The target was a helix-turn-helix transcriptional regulator from Alkalicoccobacillus.

Target sequence: MYQITEPETPFAQFLSQHEITQQRMANMCGVSRETVRRLCKEDREPSVRSARRIIITLQDMDYKVDFDTFWDL

Starting nanobody (VHH), numbered sequentially along the chain: QVQLVESGGGLVQPGGSLRLSCAASGFSISKYWMNWYRQVPGQGLEWVTSIDTGGDAYYADSVKGRFTVSRDNPKSTVSLQMNSLKPEDTGVYYCMALATSRSSPNHWGQGTQVTVSS

A model of the two together, with the target as the first chain:
């Protein structure tokens, strides 16, 4: 059994649980890898554009998520 | 005083069931992902299950179909129903609150022991 590092954000935990790399997430939703990295590591508030792209992409993959799943603005 | 307290652990035979509870005080769990982790002797901390702010649950492959997580936000509690328990489920189970707000800290409980043995 592997040692698991505590997740930094709900978004990071979601990507880890579904084995989605930061690069793959960025490619799928058309945001920069740096944007994905920041959302995973820091509890930053995403821009409306980035949040919308991420949520729509994940919903198109049949994940049951919305904005409030990951972010409390 | 902010606190998470786990309860419901104990000794059970293989194939048995236990229900764990995690009670939060001093904060609202409504804006938190609520996680269960377990510490197996001689191994690291293992993620077991999560329930997100919308009530959707996620499970490690090793527990899918046997464990069910639920949350009751008005009562500030999270429950973990563990069925068909196996010796490899033995460990200390921790509740953890993962904040969706950047201004709120995460919280950990102190753990409850689960032992599955003949």
């Amino acid at each position: 059994m592997y040692q698991i590092t505590e997740p930094e954000t709900p978004f990071a935990q979601f990507l880890s649980q579904h084995e989605i790399t930061q690069q793959r997430m960025a490619n799928m939703c058309g945001v920069s890898r740096e944007t994905v990295r920041r959302l995973c590591k820091e509890d930053r508030e995403p821009s409306v554009r980035s949040a919308r792209r991420i949520i729509i992409t994940l919903q198109d993959m049949d994940y049951k998520v919305d904005f409030d799943t990951f972010w409390d603005l | 005083q902010v606190q998470l307290v786990e309860s419901g652990g104990g000794l059970v035979q293989p194939g048995g069931s236990l229900r764990l509870s995690c009670a939060a005080s001093g904060f609202s769990i409504s804006k938190y992902w609520m996680n269960w982790y377990r510490q197996v002797p001689g191994q690291g901390l293992e993620w077991v299950t999560s329930i997100d702010t919308g009530g959707d649950a996620y499970y490690a492959d090793s527990v899918k179909g046997r464990f069910t997580v639920s949350r009751d936000n008005p009562k500030s509690t999270v429950s973990l129903q563990m069925n068909s328990l196996k010796p490899e489920d033995t460990g200390v189970y921790y509740c953890m609150a993962l904040a969706t707000s950047r201004s709120s800290p995460n919280h950990w409980g102190q753990g409850t022991q689960v032992t599955v043995s003949s």

All structures and binding outcomes described here were predicted by computation, and none was measured.

## Variant 1: S50N

The S50N mutation in the nanobody's CDR2 was predicted to be beneficial. Serine had formed hydrogen bonds with Q13 and Q17, neighbours on one face of a target helix, and asparagine kept the same partners. The contacts alone therefore did not explain the gain, although the longer amide side chain may have met the glutamines with better geometry. This variant became the parent sequence, the base for further mutations.

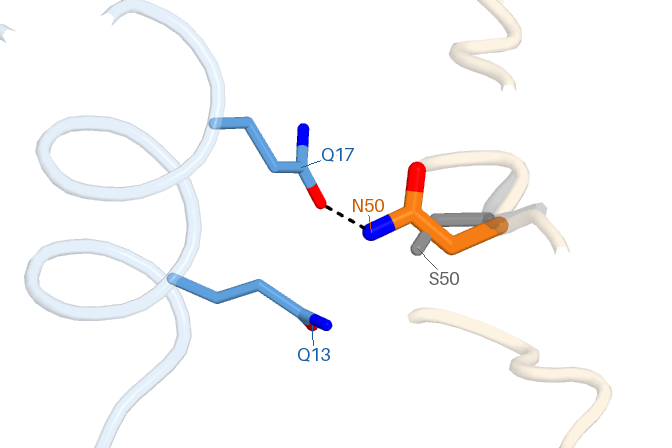
S50N beside target Q13 and Q17, with the old side chain in gray, the new one in orange and target residues in blue. Only one of the repeated predictions is pictured each time, with dashes for its possible hydrogen bonds; the text counts only contacts that most of the models share.

## Variant 2: N35S

In CDR1, N35S was predicted to be deleterious. Asparagine had hydrogen-bonded to target Q13, whereas the shorter serine made no stable contact with the target. Binder N50 also lost its bond to Q13, which suggests that N35 helped hold the glutamine in place within a shared polar network. The parent sequence kept N35.

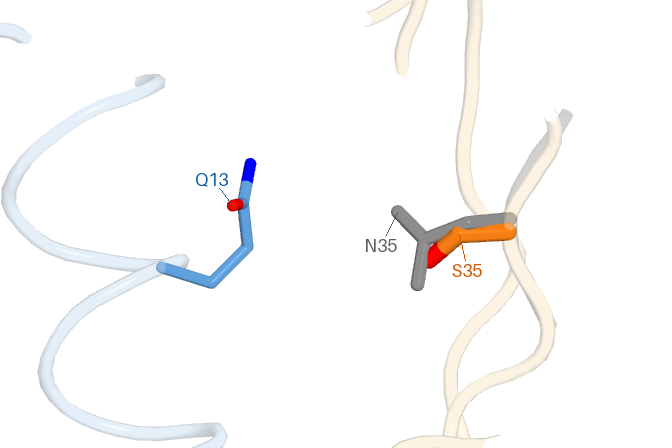
N35S shown with target Q13.

## Variant 3: D52T

D52T, in CDR2, was predicted to be neutral. Aspartate had rested against target T69, and threonine found no lasting partner. That contact apparently contributed little, or its loss was offset in some way the contacts did not reveal. The mutation was not carried forward.

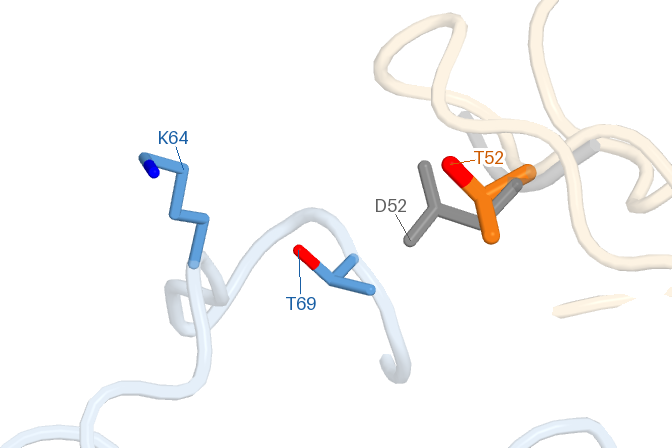
D52T shown with target K64 and T69.

## Variant 4: N50K

The prediction for N50K was strongly deleterious. Asparagine had bonded to target Q13 and Q17, but with lysine the complex could not be modelled reliably, so the new contacts were unknown. Lysine is long and charged, and its side chain cannot accept a hydrogen bond, which probably made it a poor substitute for a compact amide. N50 stayed.

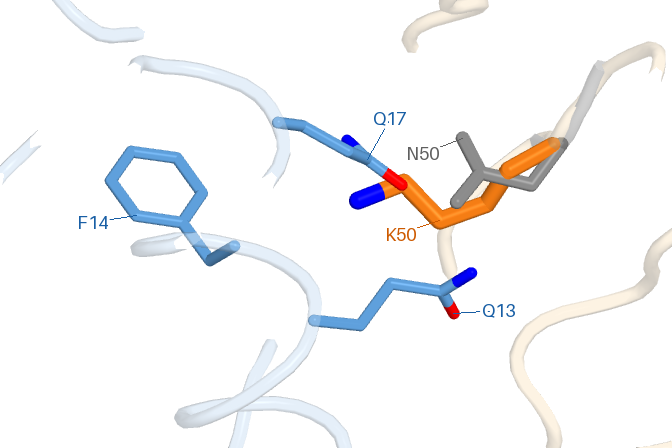
N50K laid onto the parent's pose, with target Q13, F14 and Q17.

## Variant 5: W33L

Replacing the CDR1 tryptophan through W33L was predicted to be highly deleterious. W33 had lain against target P10, Q13, F14, T69 and F70 and hydrogen-bonded to the backbone of T69, bridging separate helices. The leucine variant had no convincing binding arrangement. Leucine is hydrophobic too, but it lacks both the broad ring and the NH donor of tryptophan, and either loss could have mattered. W33 was retained.

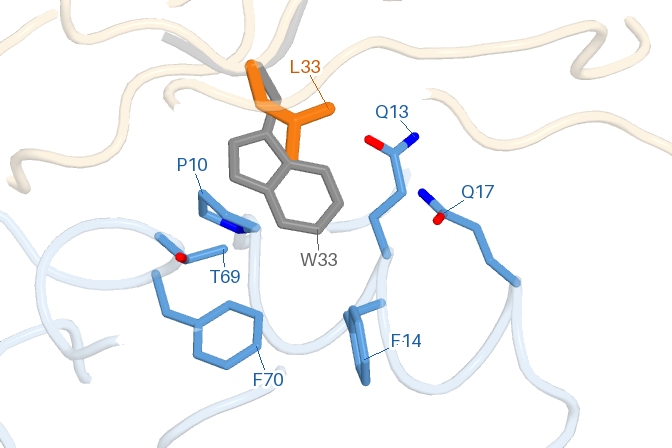
W33L among target P10, Q13, F14, Q17, T69 and F70.

## Variant 6: T100S

T100S, in CDR3, was predicted to be strongly deleterious. Threonine had nestled against target P10, F70 and W71 while its backbone hydrogen-bonded to that of target D72. Serine preserved the backbone bond and the W71 contact but lost P10 and F70. The two side chains differ by only a methyl group, so that small piece of nonpolar surface seemed to matter greatly. The parent sequence was unchanged.

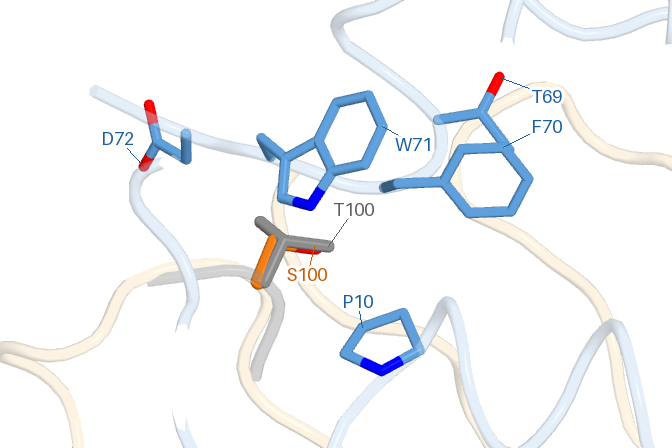
T100S with target P10, T69, F70, W71 and D72.

## Variant 7: N50M

A large deleterious effect was predicted for N50M. The hydrogen bonds to target Q13 and Q17 gave way to glancing contact. Nearby, binder D52 no longer packed against target T69, nor binder Y58 against target Q17. Taken with the serine and lysine results, this suggested that position 50 needed a short polar side chain, and that a long one could unsettle its neighbours. Methionine was not adopted.

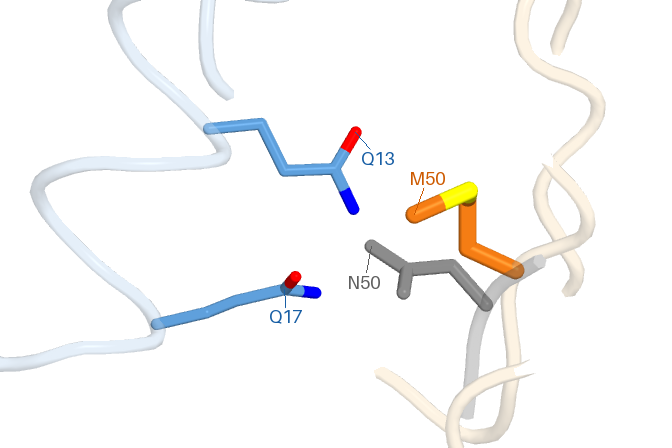
N50M beside target Q13 and Q17.

## Variant 8: T53K, A99Y, T100K and R102Y

Together, T53K in CDR2 and A99Y, T100K and R102Y in CDR3 were predicted to be severely deleterious. In the parent sequence, T53 had hydrogen-bonded to the backbone of target D68, and T100 had occupied the target's P10, F70 and W71 patch. Binder A99 had only brushed target P10 and D43, as binder R102 had target E42 and D43.

No dependable complex emerged, and the set was dropped. Placing a charged lysine against the nonpolar patch was a plausible cause, but the effect could not be assigned to any one mutation.

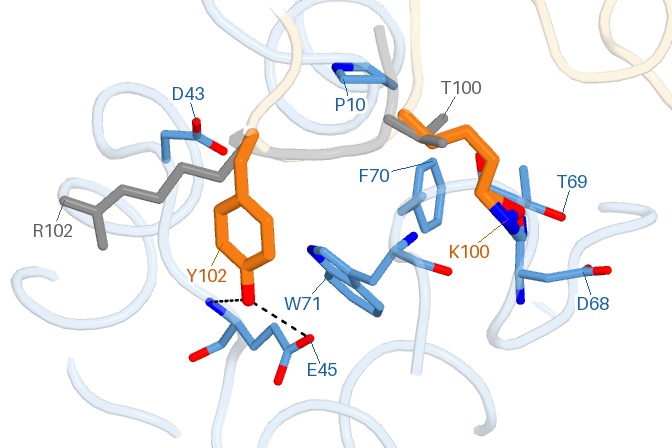
T100K and R102Y with target P10, D43, E45, D68, T69, F70 and W71.

## Variant 9: N50M, T53V, S101L and R102N

The combination of N50M, T53V, S101L and R102N was predicted to be strongly deleterious, and it was discarded. Its position on the target was too uncertain to yield contacts. Methionine removed the amide that had bonded to target Q13 and Q17, and valine removed the hydroxyl that had reached the backbone of target D68. In CDR3, S101 had leaned on target D72, while R102 had been only loosely engaged. N50M had been damaging alone and might have sufficed here, so little could be learned about the other mutations.

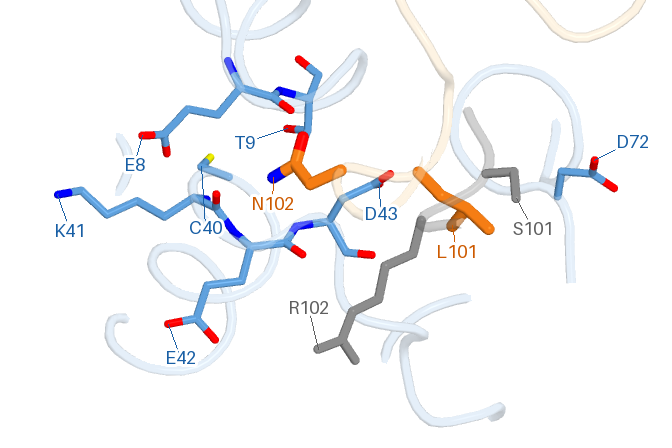
R102N and S101L laid onto the parent's pose, with target E8, T9, C40, K41, E42, D43 and D72.

## Variant 10: L98F

For L98F, in CDR3, the predicted effect was highly deleterious. Leucine had fitted against target T9, P10 and Q13, where a loop runs into a helix. With phenylalanine, the nanobody could not be placed with confidence. Both residues are hydrophobic, so the likely difficulty was shape: a rigid, flat ring may not have fitted the space that suited a branched chain. L98 remained.

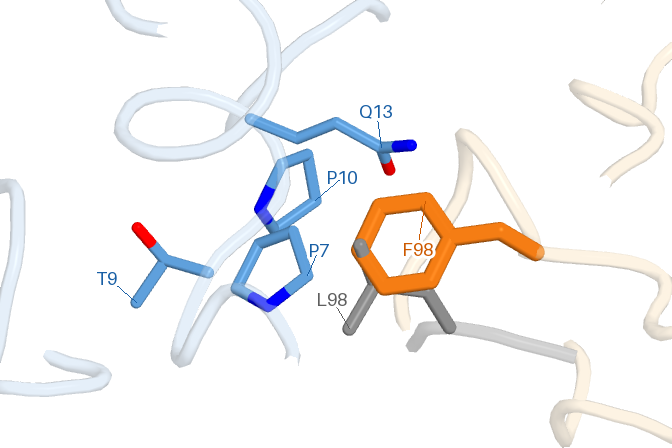
L98F with target P7, T9, P10 and Q13.

## Variant 11: L98Y

L98Y was also predicted to be strongly deleterious and was not kept. In place of leucine's packing against target T9, P10 and Q13, there was no trustworthy interface to inspect. Tyrosine adds a hydroxyl to the phenylalanine ring, but the chance of a hydrogen bond brought no rescue, consistent with aromatic bulk being the problem.

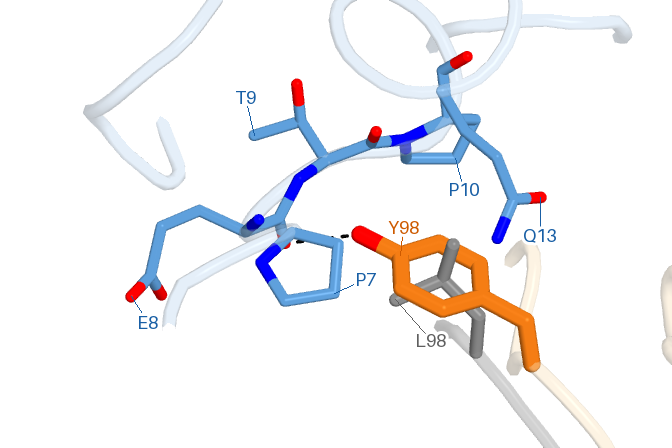
L98Y with target P7, E8, T9, P10 and Q13.

## Variant 12: A99L

The CDR3 mutation A99L was predicted to be severely deleterious. Alanine had merely grazed target P10 and D43, yet the leucine variant gave no reliable complex. Such faint contacts did not explain so large an effect. One possibility is that a small residue here allowed CDR3 to adopt the shape that presented its L98 and T100 to the target. The parent sequence kept alanine.

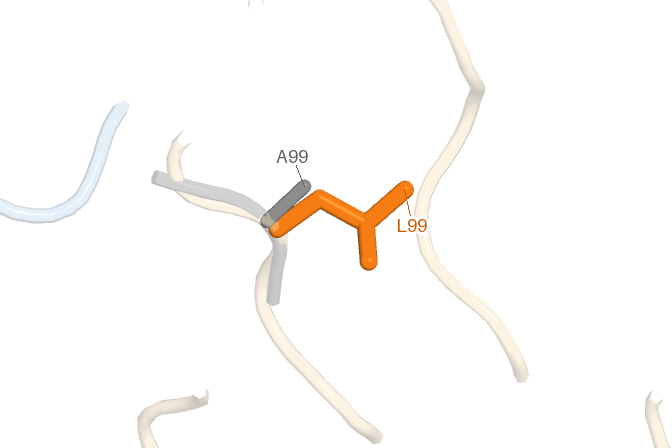
A99L, with no target residue near enough to be drawn.

## Variant 13: K31L, N50K, D52I and N106Q

Introduced as a group, K31L, N50K, D52I and N106Q were predicted to be strongly deleterious. K31, in CDR1, had formed a salt bridge with target D72, which leucine cannot do. Binder N50 had bonded to the target's Q13 and Q17, D52 had touched target T69, and N106, in CDR3, had skimmed target P7.

The variant had no well-defined binding mode and was set aside. Because N50K alone had produced a similar result, this variant could not establish how much the salt bridge was worth.

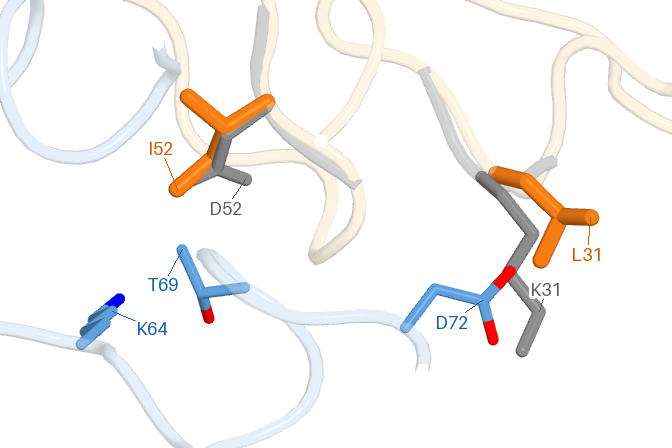
K31L and D52I laid onto the parent's pose, with target K64, T69 and D72.

## Variant 14: D56I

D56I, in CDR2, was predicted to be beneficial. Aspartate had made only marginal contact with K64 in a target loop, despite their opposite charges, whereas isoleucine packed against it. Lysine carries its charge at the end of a hydrocarbon chain, and that chain probably offered isoleucine a useful nonpolar surface.

The new model also differed farther away, where binder R102 formed a salt bridge with target E45 and the backbone of binder A99 bonded to target R44, so the gain may not have been wholly local. The parent sequence now carried S50N and D56I.

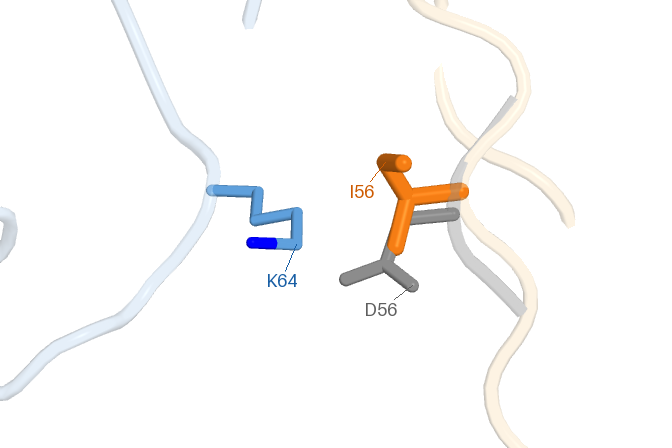
D56I beside target K64.

## Variant 15: T100Q

Against the updated parent sequence, T100Q was predicted to be highly deleterious. Glutamine still touched target P10 and F70, and it gained hydrogen bonds to the backbone of target D68 and T69. However, the contact with target W71 and the backbone pairing with target D72 disappeared, and binder S101 came away from D72 too. The longer polar side chain may have shifted the loop, at a cost its new bonds could not repay. It was not carried forward.

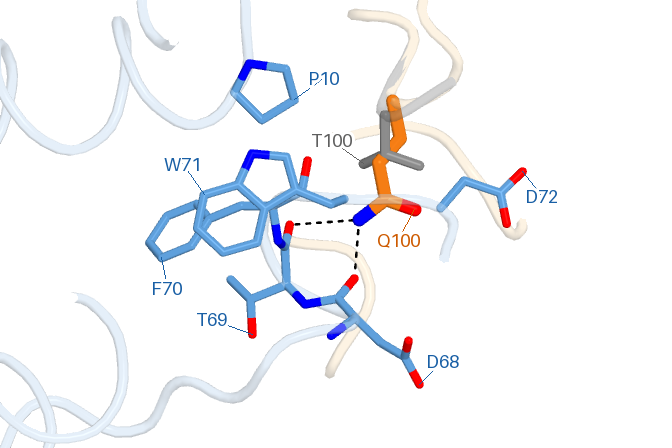
T100Q with target P10, D68, T69, F70, W71 and D72.

## Variant 16: L98Y

Made this time in the parent sequence containing I56, L98Y was again predicted to be strongly deleterious. Leucine had sat against target P7, T9, P10 and Q13, and tyrosine once more left the complex unresolved. The improvement in CDR2 evidently had not made a ring tolerable at this CDR3 position, and leucine stayed.

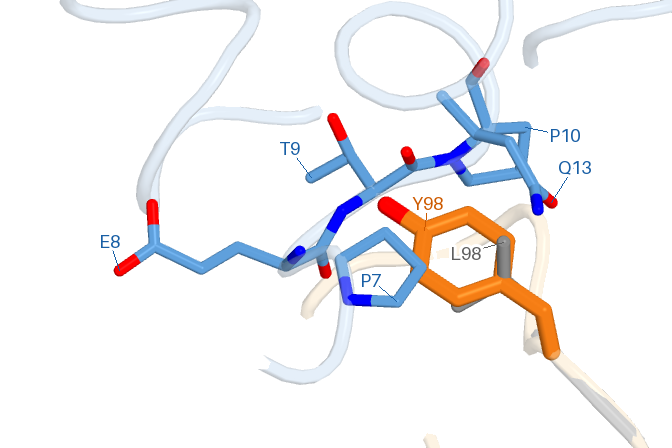
L98Y laid onto the parent's pose, with target P7, E8, T9, P10 and Q13.

## Variant 17: S28T, N50S, Y58A and T100S

Together, S28T, N50S, Y58A and T100S were predicted to be deleterious. Position 28, in CDR1, had no persistent target contact before or after, and the restored S50 still bonded to target Q13 and Q17. In CDR2, Y58 had covered target Q17 and H18 and hydrogen-bonded to the Q17 backbone, but alanine kept only the packing against Q17. At position 100, threonine's packing and backbone bond faded to light contact.

The cost could not be divided among the mutations, and none was kept. It was milder than that of T100S alone in the earlier parent sequence, a difference the contacts did not explain.

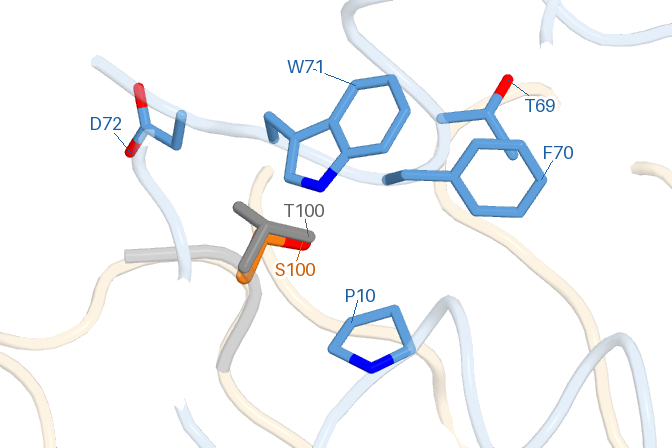
T100S amid target P10, T69, F70, W71 and D72.

## Variant 18: T100D

T100D was predicted to be severely deleterious. Threonine had packed against target P10, F70 and W71 and paired with the backbone of target D72, but aspartate produced no credible complex. Burying a negative charge on a nonpolar patch, close to the target's acidic D68 and D72, was probably too costly. The parent sequence was left as it was.

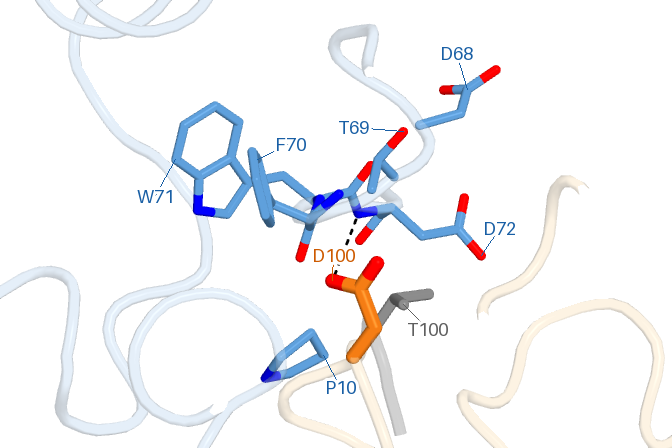
T100D with target P10, D68, T69, F70, W71 and D72.

## Variant 19: A99S, T100I, R102N and S104L

The CDR3 mutations A99S, T100I, R102N and S104L were jointly predicted to be beneficial, and all were kept. Isoleucine preserved threonine's packing against target P10, F70 and W71 and its backbone bond to target D72, and it also packed against D72. It branches at the same carbon as threonine but is wholly nonpolar, which may have suited this patch.

Serine kept position 99 small and retained its backbone bond to target R44. Binder N102 gave up arginine's salt bridge with target E45, but stayed against target R44 and E45 and gained a hydrogen bond to the R44 backbone. Position 104 had no lasting contact before or after, and binder N106 lost a bond to target E6. No single mutation could be credited with the net gain.

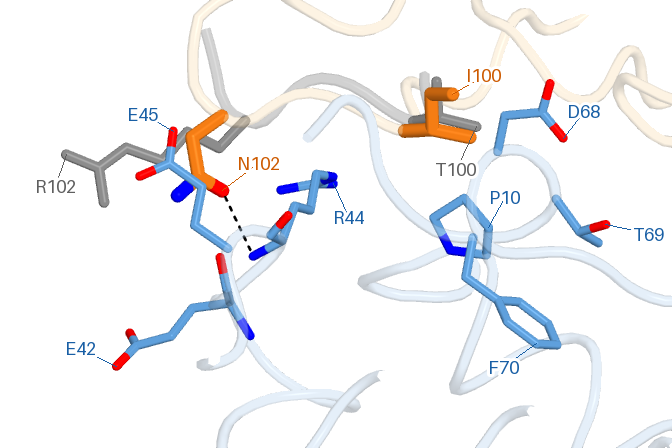
T100I and R102N with target P10, E42, R44, E45, D68, T69 and F70.

## What the predictions favored

Variant 19 was the best design overall, carrying S50N, D56I, A99S, T100I, R102N and S104L. It was predicted to be far better than the starting nanobody, and its interface was modelled with confidence.

Final sequence: QVQLVESGGGLVQPGGSLRLSCAASGFSISKYWMNWYRQVPGQGLEWVTNIDTGGIAYYADSVKGRFTVSRDNPKSTVSLQMNSLKPEDTGVYYCMALSISNSLPNHWGQGTQVTVSS

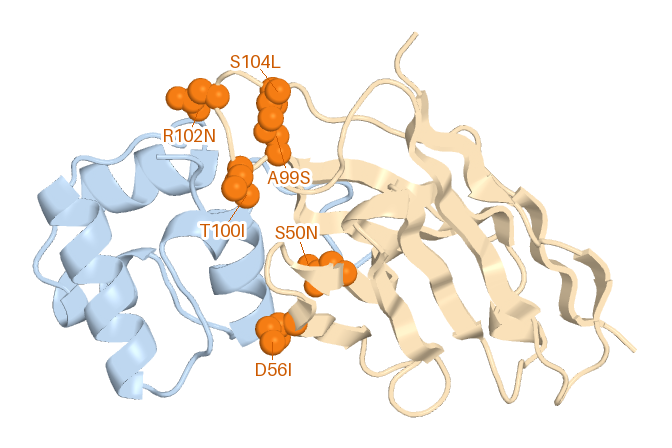
The whole final complex, with the target in pale blue, the binder in pale orange and the side chains that differ from the start as orange spheres.

The predictions favored a closely fitted, largely nonpolar core around target P10 and F70. On the binder, this meant tryptophan at 33, leucine at 98 and a beta-branched residue at 100, either threonine or, as in the best design, isoleucine, with its backbone paired to target D72. Beside that core, target Q13 and Q17 were best served by asparagines at binder positions 35 and 50, and target K64 by isoleucine rather than aspartate at binder position 56. Binder K31, T53 and Y58 kept their contacts in the final model, although none was tested alone.

The changes to avoid in the binder, by these predictions, were shrinking W33 or N35, placing a long side chain at 50, an aromatic ring at 98 or a bulky residue at 99, and using serine, glutamine or a charged residue at 100.